# Minibinder changes against a Bacteroidota nicotinic acid mononucleotide adenyltransferase

The target was nicotinic acid mononucleotide adenyltransferase from Bacteroidota.

Target sequence: MKTMINLVVVGFLMAFGAQAQSTSVYEKVGDQIKVTRYFENSDQVKEVGFFKDGKSHGQWTEYSASGEIRVEATYVEGKKEGAWFVWSDDRKTLHEVNYQANSIANHREWSLAQENLRVEK

Starting binder sequence: NQYEKGVKQVDEMYDKLKGRVKEKNKETLKELIEELKKILKKLKEVKDEFKKNPGNKEKAKKKFSRLADRYDDVIIKALELVPDGEELEKEKNN

In silico complex, binder last:
């Protein structure tokens, strides 16, 4: 089949606060667009995801400023789908929300305090 | 200065895209580029108004956020005007 042409576009968006702009890099990959968003004035990735037919699609990942995963998410045709994993700000709680076309099918909560208190015998 | 930097980036985006869209979509691309510039101007206005009236921070943040979402949507629409690589090769014969 044909060689895909890699188009890369940089988007600057003014930040609301006194701090500088957010940077986004958009890459056209076949019939999808990959977006990589960075924290202000940083090489640290804030978010990576895909668009297909103008809608969020596939795997979306959000990172903290320290590079830890905050959100792992999936979209299908712009709708939330599958297991979404979201860390609390203090990283002591992991939320799992299972979606079917934006509707919550179930959810769970995990506390890492139990893991940190584990006693090996 | 952030506004001027943003406009410069939008102009660079147009230069990258204008040769990659079909002739029928060139006017649409220009319209999307102008919309991006309008959104940048509105974003600057929201920041300037907040400087004058800082007691309305949450309202200003919400308005800024909606404009930022629209800015992103317009970029996606502009990129969707670029054909898959196969279509770009066909345009050279006309």
């Amino acid at each position: 089949m044909k060689t895909m042409i890699n188009l890369v576009v940089v988007g600057f968006l003014m930040a609301f606060g006194a701090q500088a702009q957010s940077t986004s890099v958009y890459e056209k990959v076949g019939d999808q667009i990959k977006v990589t968003r960075y924290f202000e004035n940083s090489d640290q990735v804030k978010e990576v995801g895909f668009f297909k037919d103008g809608k969020s699609h596939g795997q979306w990942t959000e990172y903290s400023a320290s590079g830890e995963i905050r959100v792992e998410a999936t979209y299908v045709e712009g709708k939330k789908e599958g297991a979404w994993f979201v860390w609390s700000d203090d990283r002591k709680t992991l939320h799992e929300v299972n979606y079917q076309a934006n509707s919550i099918a179930n959810h769970r909560e995990w506390s890492l305090a139990q893991e940190n208190l584990r006693v090996e015998k | 200065n952030q506004y001027e930097k943003g406009v410069k980036q939008v102009d660079e985006m147009y230069d990258k895209l204008k040769g990659r869209v079909k002739e029928k979509n060139k006017e649409t691309l220009k319209e999307l580029i102008e919309e991006l510039k309008k959104i940048l101007k509105k974003l600057k206005e929201v920041k300037d108004e907040f400087k004058k009236n800082p007691g309305n921070k949450e309202k200003a943040k919400k308005k800024f956020s909606r404009l930022a979402d629209r800015y992103d949507d317009v970029i996606i629409k502009a990129l969707e005007l670029v054909p898959d690589g196969e279509e770009l090769e066909k345009e050279k014969n006309n």

Each effect reported here came from a model's rating of a predicted interface, so structures and outcomes alike were computed, not measured.

## p.Lys57Trp

The change p.Lys57Trp, in binder helix 3, gave a predicted loss and was dropped. Lysine had only grazed target Phe16, whereas tryptophan rested against it. However, binder Lys61 left that same ring, binder Lys47 lost its hydrogen bond to the backbone of target Ala15, and binder Val82 left target Leu7. The bulky indole may have won its contact at its neighbours' expense.

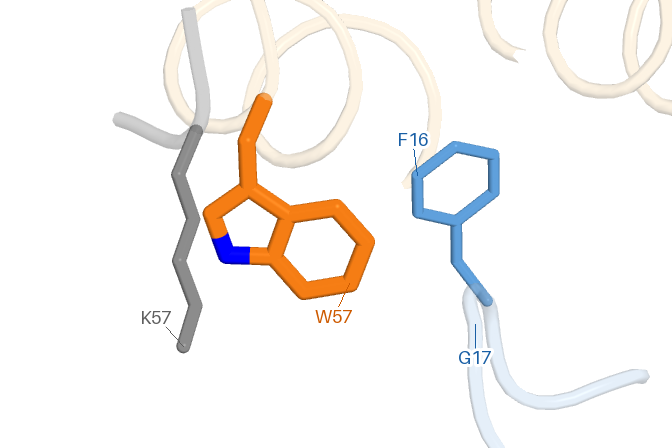
The p.Lys57Trp site beside target Phe16 and Gly17, with the old side chain gray, the new one orange and target residues blue. Only one of the repeated predictions is pictured each time, with dashes for its possible hydrogen bonds; some don't hold up in repeat predictions, and the text doesn't count them.

## p.Asp84Lys

With p.Asp84Lys, in a binder loop, the modelled interface deteriorated sharply, so the parent sequence stood. Aspartate had lain against target Gly30; lysine touched target Asp31 instead, and the salt bridge from binder Glu89 to target Lys2 disappeared. A positive charge near target Lys28 may have been unfavorable.

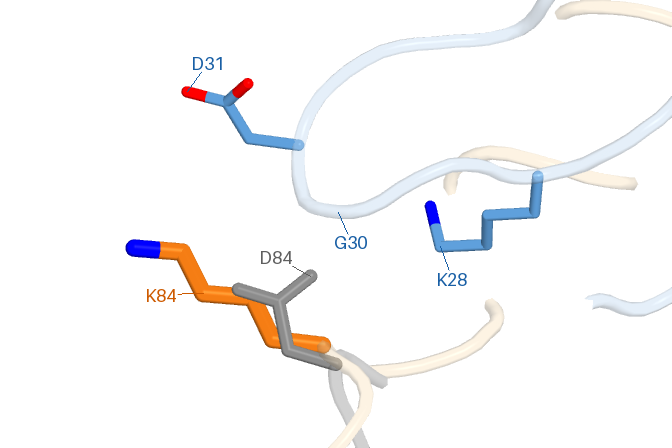
Close-up of p.Asp84Lys with target Lys28, Gly30 and Asp31.

## p.Lys16Arg

In binder helix 1, p.Lys16Arg was predicted to be harmful and was not kept. Arginine preserved both the positive charge and the hydrogen bond to the backbone of target Val8. Only the salt bridge between binder Glu89 and target Lys2 was lost, leaving no clear local explanation.

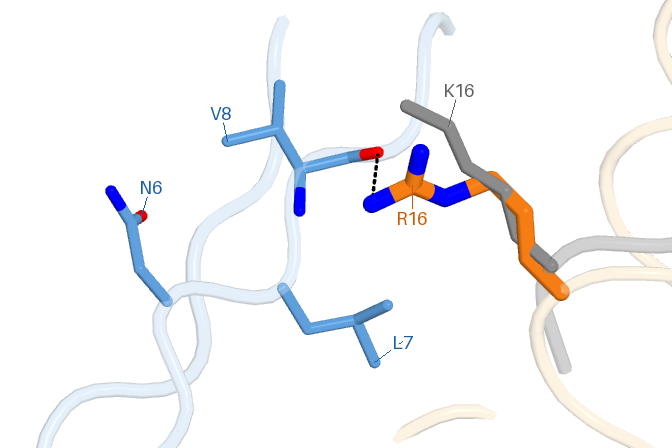
Target Asn6, Leu7 and Val8 around p.Lys16Arg.

## p.Asp72Glu

The modelled interface improved with p.Asp72Glu in helix 3, and this mutant became the parent sequence. Like aspartate, glutamate hydrogen-bonded to target Tyr26 and formed a salt bridge with target Arg37, but it also packed against the tyrosine. Its extra methylene probably added nonpolar contact while keeping the carboxylate within reach of both partners. Binder Lys47 gained packing with target Ala15. The bridge from binder Glu89 to target Lys2 vanished again, suggesting that it was dispensable.

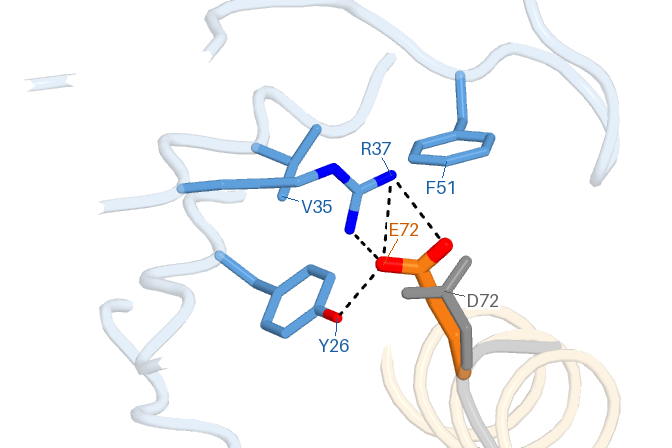
The p.Asp72Glu change among target Tyr26, Val35, Arg37 and Phe51.

## p.Met13Asn

The helix 1 change p.Met13Asn was predicted to be harmless, but offered no advantage and was left out. Methionine had contacted target Val9; asparagine met target Leu7 in a shifted pose. Binder Gln9 traded target Phe12 for Val9, while binder Lys16 and Arg20 reached target Asn6 and Ile5, respectively. These new contacts may have offset lost ones, which included two hydrogen bonds to the target backbone.

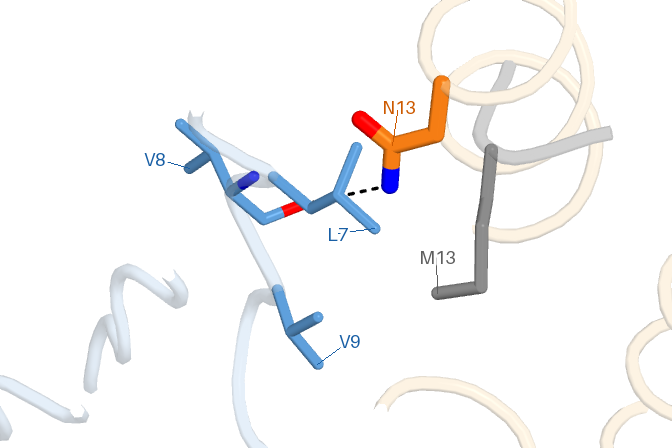
View of p.Met13Asn with target Leu7, Val8 and Val9.

## p.Lys57Phe

Neither a gain nor a loss was predicted for p.Lys57Phe, and lysine stayed. Phenylalanine made fuller contact with target Phe16, without the losses elsewhere that had accompanied tryptophan. The smaller ring seemed easier to accommodate, although extra packing here brought no evident benefit.

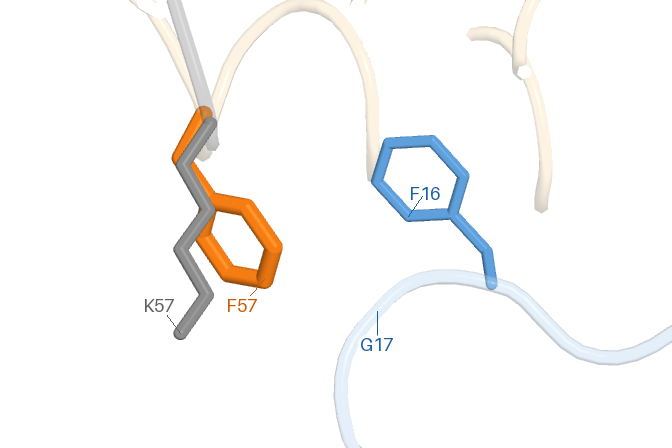
Target Phe16 and Gly17 next to p.Lys57Phe.

## p.Leu88Ile

In helix 4, p.Leu88Ile left the modelled interface about as good as before and was not adopted. Leucine had made no consistent target contact, whereas isoleucine reached target Ile5. Meanwhile, binder Gln2, Lys5 and Gln9 each lost an interaction with target Phe12, possibly cancelling any benefit.

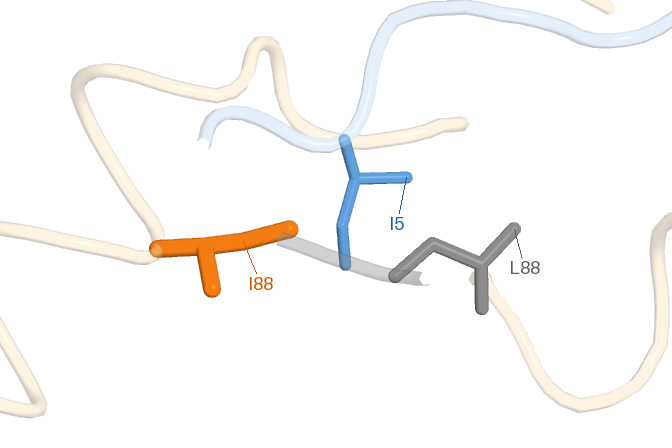
The p.Leu88Ile change near target Ile5, with the old binder superimposed on the new pose.

## p.Glu72Val

A large predicted loss followed p.Glu72Val, so glutamate was retained. Short, nonpolar valine could supply neither the hydrogen bond to target Tyr26 nor the salt bridge to target Arg37, and scarcely reached either residue. The pose shifted, and binder helix 1 lost contacts with target Phe12 and Ala15. Together with the aspartate result, this suggested that the site rewarded both negative charge and reach.

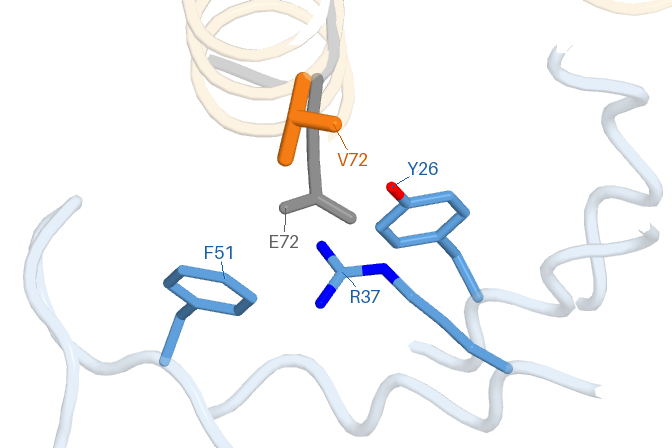
Target Tyr26, Arg37 and Phe51 around p.Glu72Val, with the old binder overlaid on the new pose.

## p.Ile76Met

The helix 3 change p.Ile76Met was expected to hurt badly and was discarded. Both side chains lay against target Tyr26, Ile33 and Phe51. Elsewhere, binder Ala68 left target Leu13, and binder Gln9 and Glu80 lost hydrogen bonds to the target backbone. Branched isoleucine may have seated the helix more firmly than flexible methionine, though its direct partners did not explain the size of the effect.

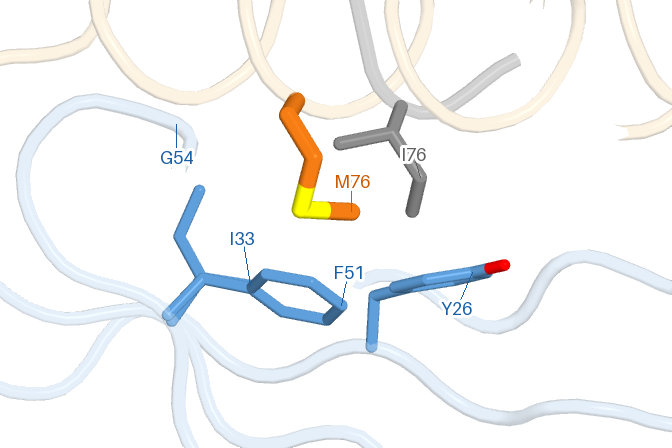
Close-up of p.Ile76Met with target Tyr26, Ile33, Phe51 and Gly54.

## p.Phe64Trp

Also in helix 3, p.Phe64Trp was predicted to be neutral and was not carried forward. Phenylalanine had touched target Met14, Ala15 and Phe16; tryptophan kept Met14 and Phe16. Binder Gln2, Lys5 and Arg20 each lost a contact, but an aromatic face against those two large hydrophobic side chains apparently sufficed.

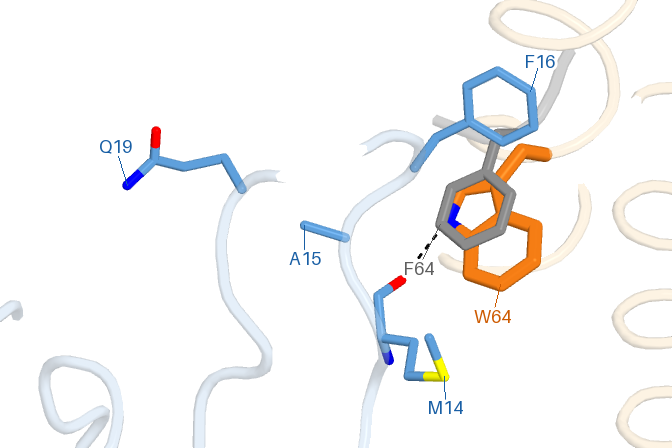
The p.Phe64Trp site with target Met14, Ala15, Phe16 and Gln19.

## p.Gln9Thr

The change p.Gln9Thr, in helix 1, produced a predicted gain and joined Glu72 in the parent sequence. Threonine kept glutamine's packing along target Val10, Gly11 and Phe12 but gave up the hydrogen bond to the Phe12 backbone. Binder Lys16, Val46 and Lys47 gained contacts with target Val9, Phe16 and Met14, respectively, while binder Leu40, Phe64 and Glu80 each lost one. The shorter side chain may have let this target strand settle more comfortably against the helices.

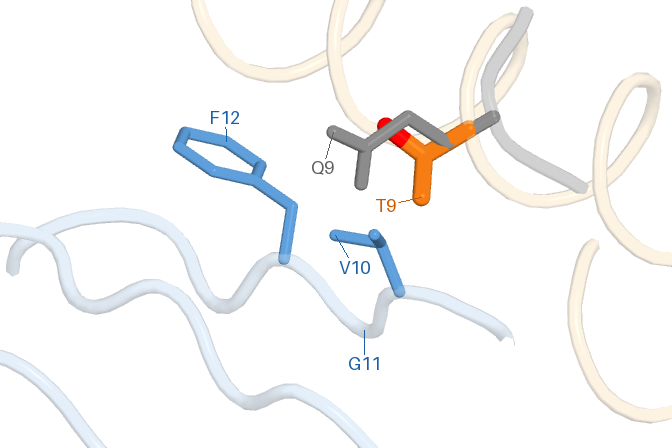
Target Val10, Gly11 and Phe12 alongside p.Gln9Thr.

## p.Lys47Gln

In helix 2, p.Lys47Gln was expected neither to help nor to hurt, and the parent sequence was kept. Glutamine preserved the contact with target Met14 and the hydrogen bond to the target Ala15 backbone, but not lysine's packing against Ala15 and Phe16. Binder Asp84 also lost its salt bridge to target Lys28. Donating a hydrogen bond seemed more relevant at position 47 than carrying a charge.

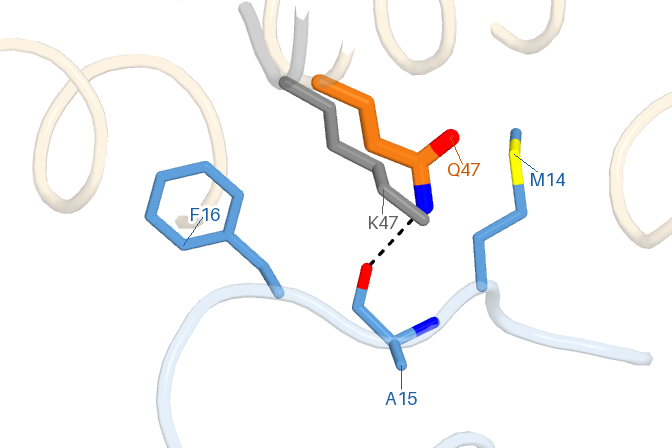
View of p.Lys47Gln with target Met14, Ala15 and Phe16.

## p.Ile75Arg

The helix 3 mutant p.Ile75Arg was predicted to be severely harmful and was rejected. Isoleucine had rested against target Tyr26. With arginine, the binder could not be placed reliably, so no new contacts could be read. A long, charged side chain was plausibly a poor fit for this hydrophobic part of the interface.

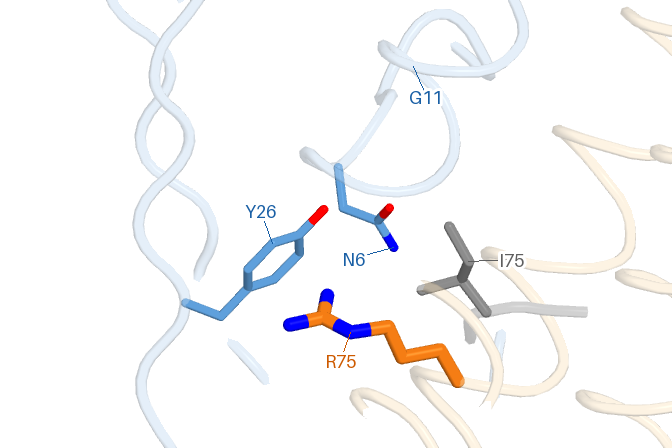
The p.Ile75Arg change with target Asn6, Gly11 and Tyr26.

## p.Phe64His

The modelled interface held level with p.Phe64His, and phenylalanine remained. Histidine kept contact with target Phe16 but not Met14. Binder Lys47 and Asp84 lost interactions, while binder Tyr71 gained a hydrogen bond to the backbone of target Phe12. All three rings tried at position 64 reached target Phe16, which may explain the tolerance.

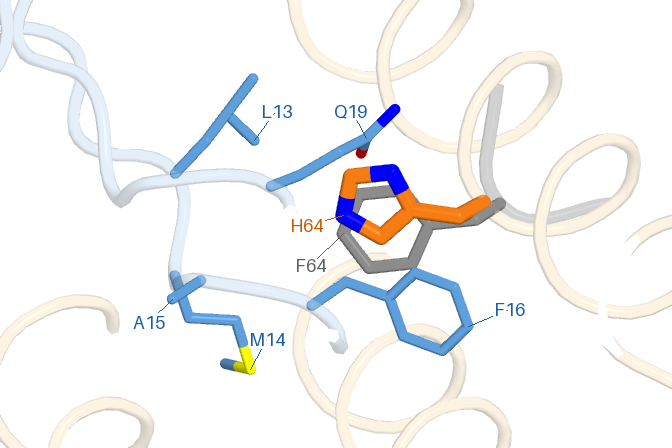
Target Leu13, Met14, Ala15, Phe16 and Gln19 around p.Phe64His.

## p.Lys16Glu

Reversing a charge with p.Lys16Glu led to a predicted loss, so lysine was kept. Lysine had hydrogen-bonded to the backbone of target Val8 and touched Val9; glutamate met only target Leu7. Binder Thr9, Val46 and Lys47 lost contacts, although Leu40 and Phe64 regained some. A carboxylate cannot donate a hydrogen bond to a backbone carbonyl, but arginine had kept the bond and also fared worse, so lysine's shape probably mattered too.

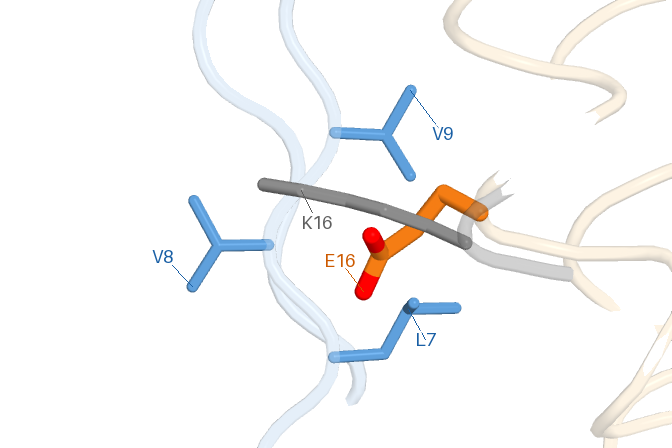
Close-up of p.Lys16Glu with target Leu7, Val8 and Val9.

## p.Lys92Pro

In helix 4, p.Lys92Pro was predicted to be harmless, with no gain to carry forward. Neither residue consistently touched the target, though binder Tyr71 gained a hydrogen bond to the target Phe12 backbone. Proline usually disrupts helices, but probably had little to disturb so near the binder's C-terminus.

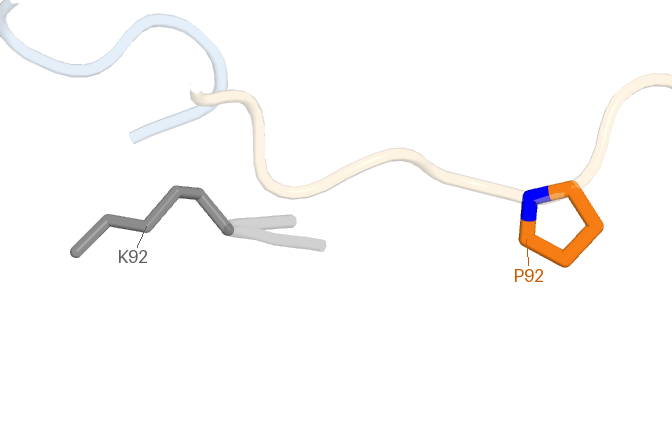
The p.Lys92Pro site, with the old binder superimposed on the new pose and no target residue near enough to draw.

## Final design: p.Gln9Thr/p.Asp72Glu

The best design carried p.Gln9Thr/p.Asp72Glu. It was a predicted gain over the starting binder, and its interface was modelled with confidence.

Final binder sequence: NQYEKGVKTVDEMYDKLKGRVKEKNKETLKELIEELKKILKKLKEVKDEFKKNPGNKEKAKKKFSRLADRYEDVIIKALELVPDGEELEKEKNN

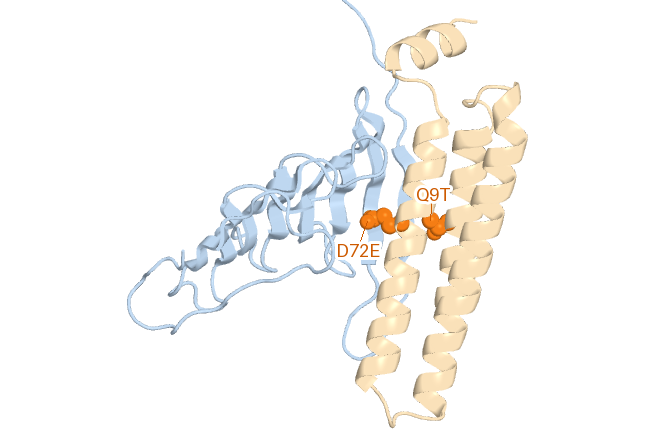
The whole final complex, with the target pale blue, the binder pale orange and the side chains changed by p.Gln9Thr/p.Asp72Glu as orange spheres.

## What the predictions favored

Binder helix 3 carried the most sensitive contacts, around target Tyr26. The predictions favored a long acidic side chain at binder position 72, where glutamate engaged target Tyr26, Arg37 and Phe51. They also favored branched hydrophobic isoleucine at binder positions 75 and 76, although only one alternative was tried at each. Binder Leu79, never varied, extended this patch to target Leu7 and Val9.

Along the target segment from Leu7 to Phe16, the predictions preferred compact threonine at binder position 9 and lysine at 16. The region around target Phe16 was more permissive: binder position 64 accepted each aromatic ring tried, and 47 accepted either hydrogen-bond donor. In the binder loop, Asp84 paired with target Lys28.

The choices to avoid, by these predictions, were above all valine at binder position 72, arginine at 75, methionine at 76 and lysine at 84, followed by arginine or glutamate at 16 and tryptophan at 57. New packing at 57 or 88 brought no predicted gain; both improvements came from adjusting the length of a side chain already at the interface.